Researcher: The target is a putative PAS/PAC sensor protein: MEKHQDGIWIIGADGQTTYANQRMAEILKTTPEAMLGHPSFAYVFPEDVAAAQRLFEVKSRGDISPFHFRLRCKDGSAVAVDVQGTPMHNAAGSFKGIVGTFSVSD

The starting design is an 89-residue minibinder: SEEEERERIGIATLRSFLSLLLRIGRLPFKDAKGLLRIIIDFYKGHPVLRKEVKELDEGYDKAKTDKDLVELLERVKKKVDREYRRRAQ

The predicted pose of the binder on its target:
């Protein structure tokens, strides 16, 4: 049985990608280099931006609930993912970003 | 209070990170250890779970295999889970 690792995607408080492992780039049909330092919402369909903004907002307040979402791959195709997103808050309580793990949904 | 909510969020998020790292077969050792370093550095100086973060940091330096990481993460997660449950009262 072929092993499938999770995609890892870290997004800063400004919405920019600060880390992506190779698997995450494969899921999005791109490269980690193309993702780094660029807006994470580049991989969100325009009609899904409001939902993505809402998810980002609830994560910024400490929500750790998993969710399902679809993402826009670099070639324009859709991929359905199961996401576990965990917010990072510094000692002062300031939101610094989200660590996400992604697996392709059936 | 705001302080209590910050503490609760810190415990819940550390618990979630440890659970993420314990998903054996989903992360290569290098990715798991790299992510653990990021988490430890981020929680350094955090007011909650200082002993647990110190234990992670000390064990990080010694961990050389997946088994080492799993043992460390399970040991620390048990303590974090206890603190999480205590605050859920």
């Amino acid at each position: 049985m072929e092993k499938h690792q999770d995609g890892i995607w870290i997004i800063g408080a400004d919405g920019q990608t600060t880390y992506a492992n190779q698997r995450m780039a494969e899921i999005l049909k791109t490269t980690p280099e193309a993702m780094l330092g660029h807006p994470s919402f580049a991989y969100v369909f325009p009609e899904d931006v409001a939902a993505a903004q809402r998810l980002f907002e609830v994560k910024s307040r400490g929500d750790i609930s998993p969710f399902h979402f679809r993402l826009r791959c670099k070639d324009g195709s859709a991929v359905a993912v199961d996401v576990q997103g965990t917010p990072m808050h510094n000692a002062a309580g300031s939101f610094k970003g989200i660590v996400g793990t992604f697996s392709v949904s059936d | 209070s705001e302080e209590e909510e910050r503490e609760r969020i810190g415990i819940a998020t550390l618990r979630s990170f440890l659970s993420l790292l314990l998903r054996i077969g989903r992360l290569p050792f290098k990715d798991a250890k790299g992510l653990l370093r990021i988490i430890i550095d981020f929680y350094k100086g955090h007011p909650v779970l200082r002993k647990e973060v110190k234990e992670l940091d000390e064990g990080y330096d010694k961990a050389k295999t997946d088994k080492d990481l799993v043992e460390l993460l399970e040991r620390v997660k048990k303590k974090v889970d206890r603190e999480y449950r205590r605050r859920a009262q």

How does it sit?

Modeller: All structures and binding changes here are computed, not measured. The binder lays two helices across the target's strands, with Phe17, Leu35, Ile38 and Phe42 covering a surface that includes target Ile10, Met88 and Val99. The loop between these helices meets target Gln5 and Asp6.

Researcher: The first trial is S16D+V70Q. Binder Ser16 hydrogen-bonds to target Thr86, while Val70 has no stable contact.

Modeller: It comes out behind the start in the prediction. No reliable binding position emerges, so the contacts cannot say why.

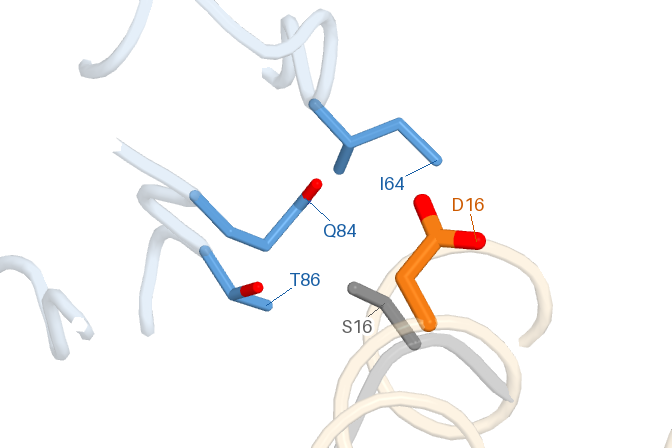
S16D overlaid on the earlier pose, with the old side chain gray, the new one orange, and target Ile64, Gln84 and Thr86 blue. Only one of the repeated predictions is pictured each time, with dashes for its possible hydrogen bonds; some don't hold up in repeat predictions, and the text doesn't count them.

Researcher: What about R26S+F42D? Binder Arg26 holds target Asp6 by a salt bridge and a backbone hydrogen bond. Phe42 rests against target Met88, His89, Asn90 and Lys96.

Modeller: Predicted affinity is lower, and the placement is uncertain. Losing either the charge pair or the ring's packing could be responsible.

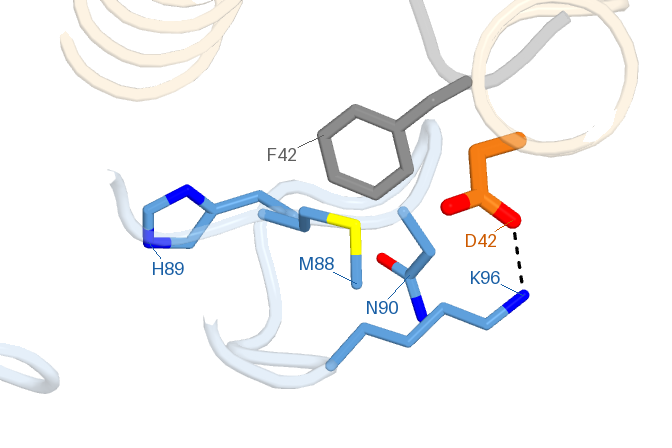
F42D beside target Met88, His89, Asn90 and Lys96.

Researcher: In R6E+H46F, binder Arg6 starts against target Gly93, and His46 grazes target Ala91.

Modeller: The pair falls behind in the prediction. The model cannot settle on an arrangement, leaving the cause open.

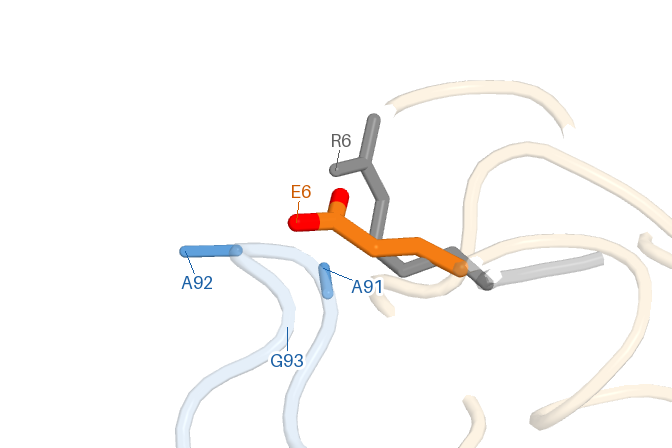
R6E near target Ala91, Ala92 and Gly93.

Researcher: R23Y replaces a binder loop arginine that forms a salt bridge with target Asp6.

Modeller: Predicted affinity is far lower, with no dependable pose. Tyrosine is neutral, so the lost attraction to Asp6 is a likely cause.

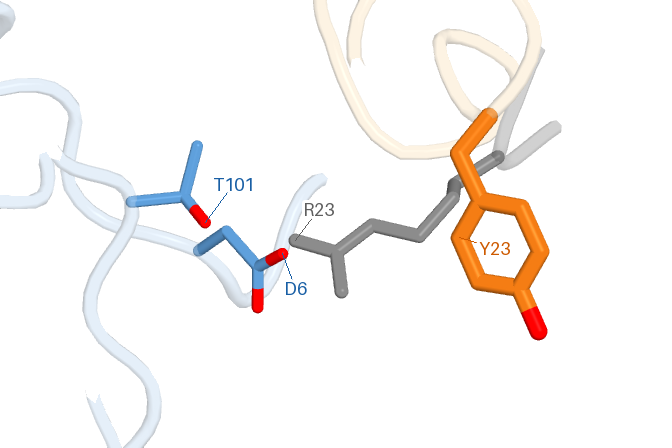
R23Y with target Asp6 and Thr101.

Researcher: And S16N+P28S? Binder Ser16 bonds to target Thr86, and Pro28 leans on target Gln5.

Modeller: This comes out far ahead in the prediction and becomes the baseline. Asn16 only brushes Thr86, but Ser28 makes a backbone hydrogen bond to Gln5, and binder Asp31 reaches target Ile8. Replacing proline frees a backbone NH and may let the loop fit better, though neither mutation is tested alone.

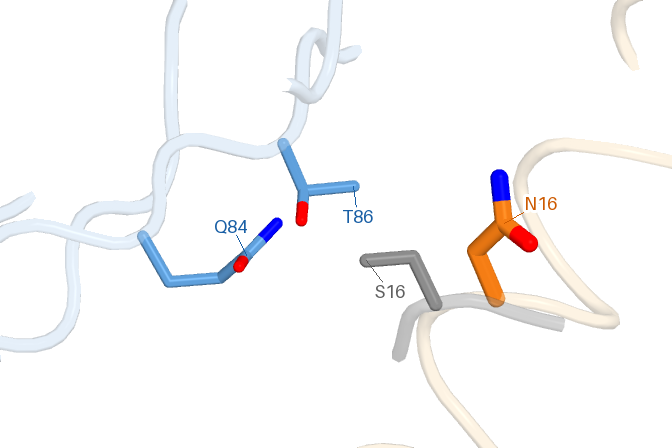
S16N beside target Gln84 and Thr86.

Researcher: Next is F17Y+L20H. Binder Phe17 covers target Thr86, Met88 and Val99, and Leu20 meets target Thr101.

Modeller: Against the new baseline, predicted affinity is lower. Tyr17 hydrogen-bonds to the backbone of target Thr86 and Pro87 but leaves Met88, while His20 shifts to target Gln84. The polar bonds may not repay the lost hydrophobic packing.

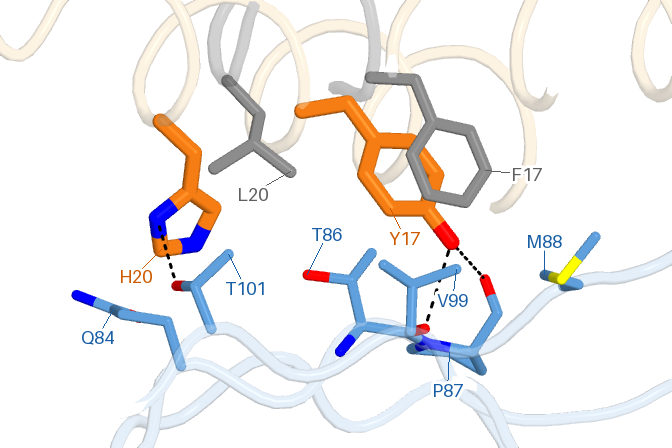
F17Y+L20H among target Gln84, Thr86, Pro87, Met88, Val99 and Thr101.

Researcher: F42L changes only the binder ring lying on target Met88, His89, Asn90 and Lys96.

Modeller: The prediction puts it behind. Leu42 gains a backbone hydrogen bond with target Ala91 but loses His89, suggesting that the broader ring fills this site better.

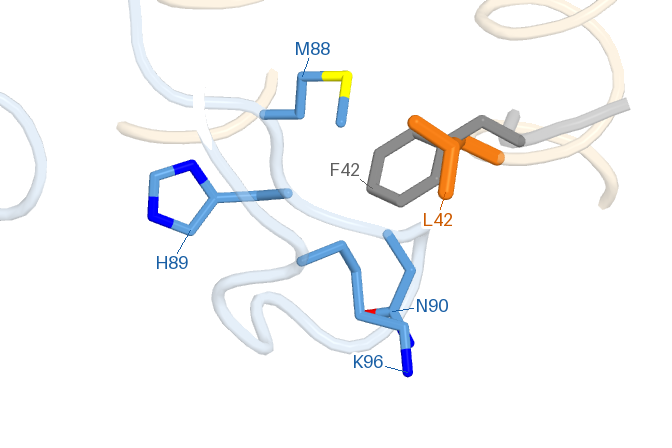
F42L against target Met88, His89, Asn90 and Lys96.

Researcher: L27P+F42Y alters that same ring, plus binder Leu27, which touches target Ile8.

Modeller: Predicted affinity is much lower. Pro27 meets target His4 instead, the loop loses its backbone bonds to target Gln5 and Asp6, and Tyr42 keeps only target Met88 and Lys96. A distorted loop and a poorly accommodated hydroxyl could both contribute.

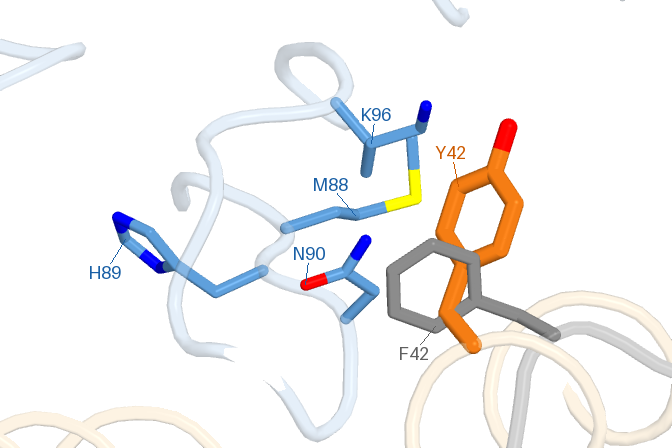
F42Y with target Met88, His89, Asn90 and Lys96.

Researcher: How about R26E+F42M, replacing the binder's Arg26, partner of target Asp6, and its ring on target Met88?

Modeller: It lands far behind in the prediction and cannot be placed reliably. Glutamate may repel Asp6, and methionine lacks the flat ring, but their effects cannot be separated.

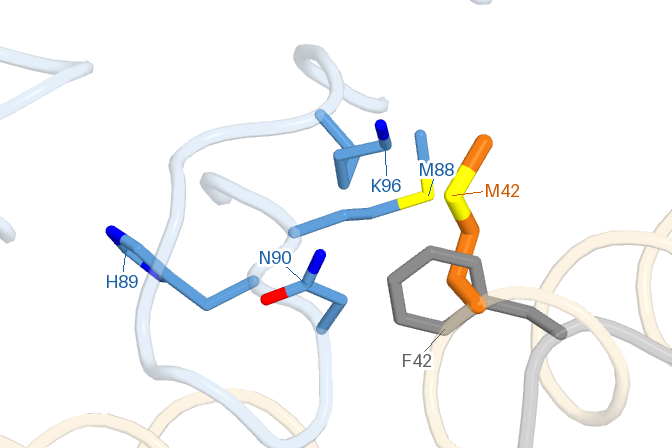
F42M near target Met88, His89, Asn90 and Lys96.

Researcher: F17I+L35K changes two binder residues that both contact target Val99.

Modeller: Predicted affinity drops sharply, and the binding geometry is unresolved. Burying lysine's charge would plausibly be costly, as might removing the ring.

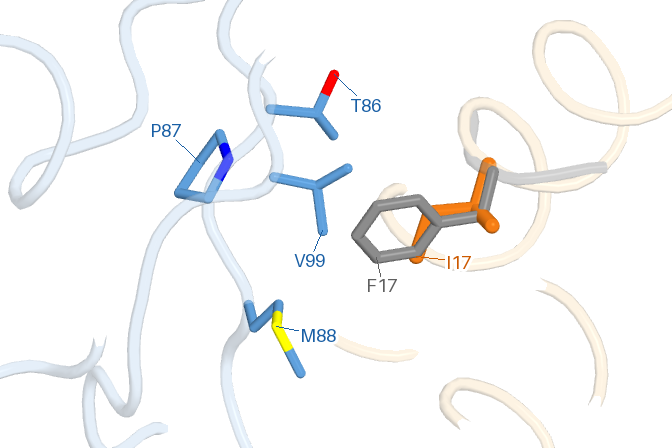
F17I overlaid on the earlier pose, with target Thr86, Pro87, Met88 and Val99.

Researcher: In N16L+I38V, binder Asn16 begins by skimming target Thr86, and Ile38 sits on target Ile10 and Tyr19.

Modeller: This one comes out behind in the prediction. Leu16 packs against target Ile64 and Thr86, while the shorter Val38 loses Tyr19. The contacts do not single out a cause.

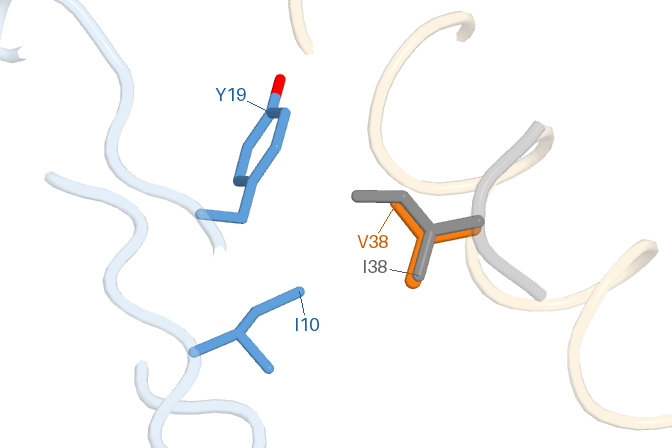
I38V beside target Ile10 and Tyr19.

Researcher: And F42Y+P47R? Binder Phe42 spans target Met88, His89, Asn90 and Lys96, while Pro47 just reaches target Ala91.

Modeller: Predicted affinity is far lower. Tyr42 again loses His89 and Asn90, Arg47 finds no lasting partner, and binder Ser28 loses its bond to target Gln5. The repeated pattern casts suspicion on the hydroxyl.

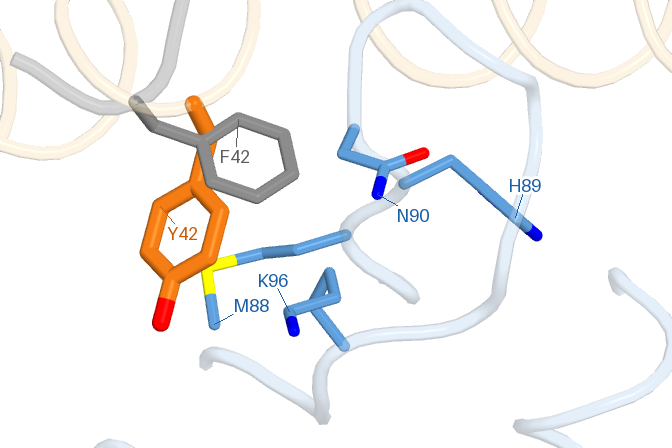
F42Y facing target Met88, His89, Asn90 and Lys96.

Researcher: I9V+I38R changes binder Ile9, on target His89, and Ile38, on target Ile10 and Tyr19.

Modeller: The prediction is about level, so the baseline stays. Val9 hardly reaches His89, and Arg38 keeps only Tyr19. Arginine's long carbon stem may partly substitute for isoleucine.

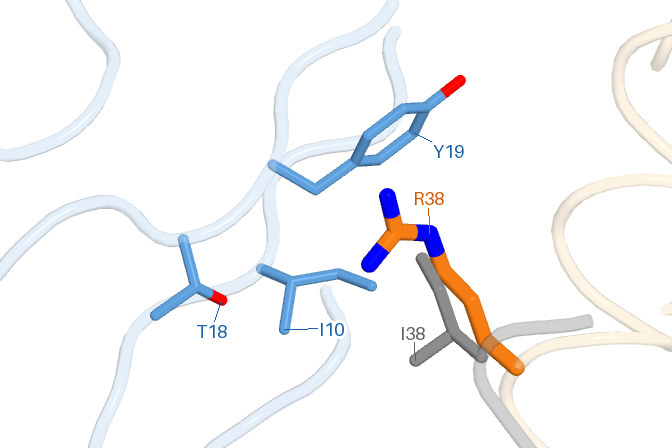
I38R with target Ile10, Thr18 and Tyr19.

Researcher: What of L20I+S28N? Binder Leu20 contacts target Thr101, and Ser28 has its backbone bond to target Gln5.

Modeller: Predicted affinity is higher, and both mutations carry forward. Ile20 lightly touches target Gln84, Thr86 and Thr101. Asn28 keeps the backbone bond and adds a hydrogen bond to Gln5, while binder Asn16 bonds to Thr86. These polar contacts may help, though the credit belongs to the pair.

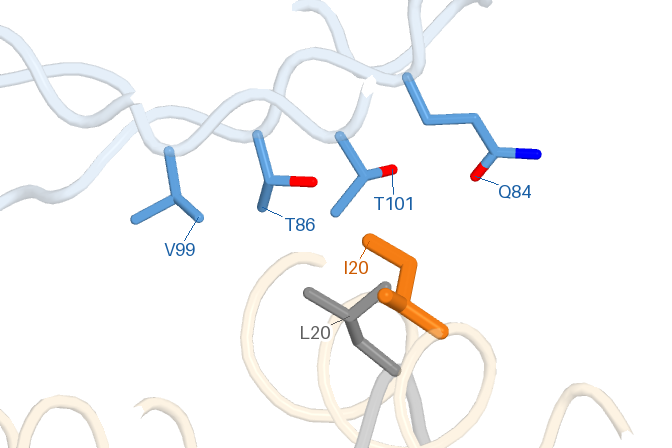
L20I among target Gln84, Thr86, Val99 and Thr101.

Researcher: I38L+Y43W replaces binder Ile38, on target Ile10 and Tyr19, and Tyr43, in faint contact with target Pro87.

Modeller: It comes out far behind in the prediction. Leu38 loses Ile10, Trp43 makes no consistent contact, and binder Arg26 releases target Asp6. Perhaps the bulkier tryptophan or reshaped leucine shifts the binder's seating.

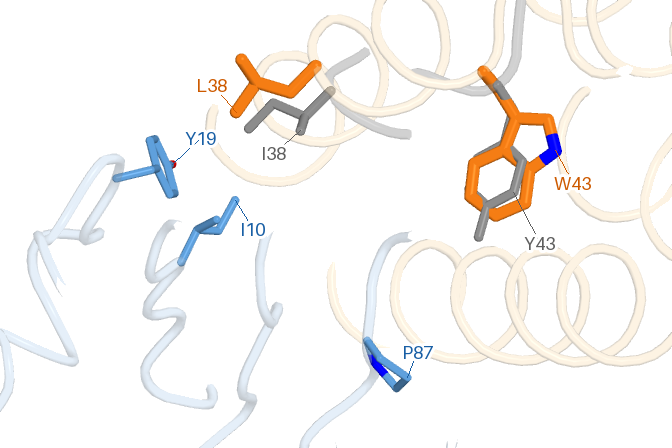
I38L+Y43W near target Ile10, Tyr19 and Pro87.

Researcher: F17H+F42Y changes both binder rings that touch target Met88.

Modeller: Much lower predicted affinity results. His17 retains its packing partners and bonds to the backbone of target Pro87, but Tyr42 loses target His89 and Asn90, and binder Arg26 loses its backbone bond to target Asp6. More polar rings seem ill suited here.

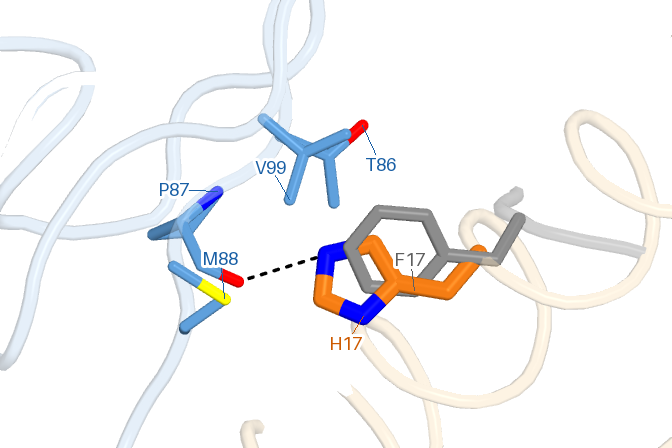
F17H against target Thr86, Pro87, Met88 and Val99.

Researcher: T13E replaces a binder threonine resting on target Thr86 and Pro87.

Modeller: The prediction puts it far ahead, making it the baseline. Glu13 lies along target Met88 and His89, hydrogen-bonding to both the backbone and side chain of His89. Binder Arg6 and His46 gain bonds to the target backbone at Ala91 and His89, respectively. Glutamate probably reaches partners that threonine is too short for.

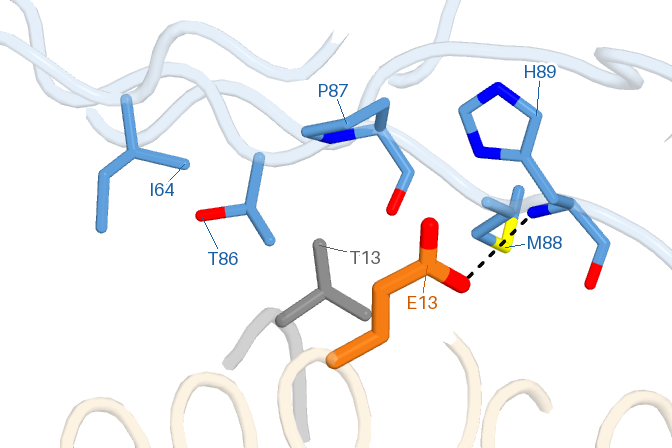
T13E with target Ile64, Thr86, Pro87, Met88 and His89.

Researcher: E13I+K77Y changes that glutamate on target His89, plus binder Lys77, which has no regular target contact.

Modeller: Predicted affinity is far lower. Ile13 touches only target Pro87, Tyr77 stays unengaged, and binder Arg6 and Ile9 lose contacts. Losing the His89 hydrogen bonds is the likeliest explanation, although K77Y could contribute.

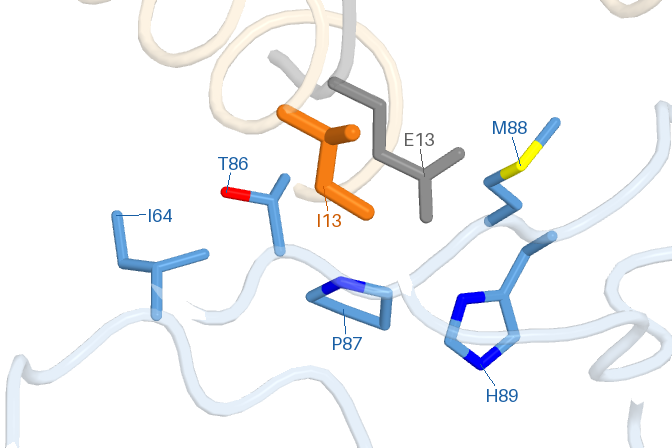
E13I beside target Ile64, Thr86, Pro87, Met88 and His89.

Researcher: Which design is best overall?

Modeller: The one carrying T13E+S16N+L20I+P28N, far ahead of the start in the prediction and with a confidently modelled interface: SEEEERERIGIAELRNFLSILLRIGRLNFKDAKGLLRIIIDFYKGHPVLRKEVKELDEGYDKAKTDKDLVELLERVKKKVDREYRRRAQ

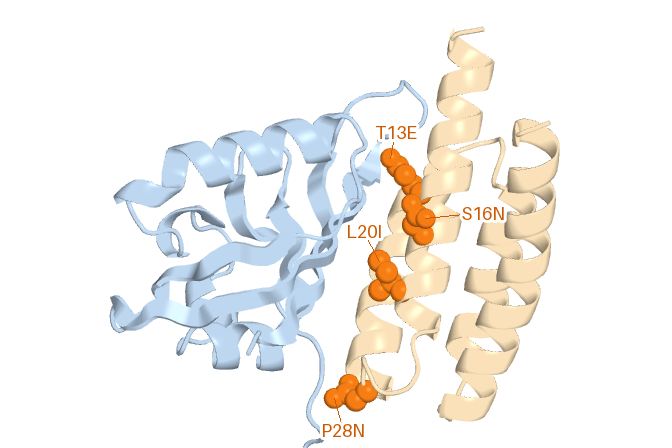
The final complex, with the target pale blue, the binder pale orange, and side chains that differ from the start as orange spheres.

Researcher: What does this target want from a binder?

Modeller: The predictions favor a hydrophobic center with polar anchors on either side. In the center, binder Phe17 and Phe42 flank target Met88, while Leu35 and Ile38 cover target Ile8, Ile10 and Tyr19. On one side, binder Glu13 supplies a long hydrogen-bond acceptor for target His89, supported by Arg6 and His46. On the other, binder Arg26 pairs with target Asp6, and Asn28 hydrogen-bonds to target Gln5.

Single mutations argue for glutamate at binder position 13, arginine at 23 and phenylalanine at 42. Paired mutations suggest, less firmly, avoiding polar rings at 17 and 42, charge at 35, an acid at 26, and proline at 27 or 28.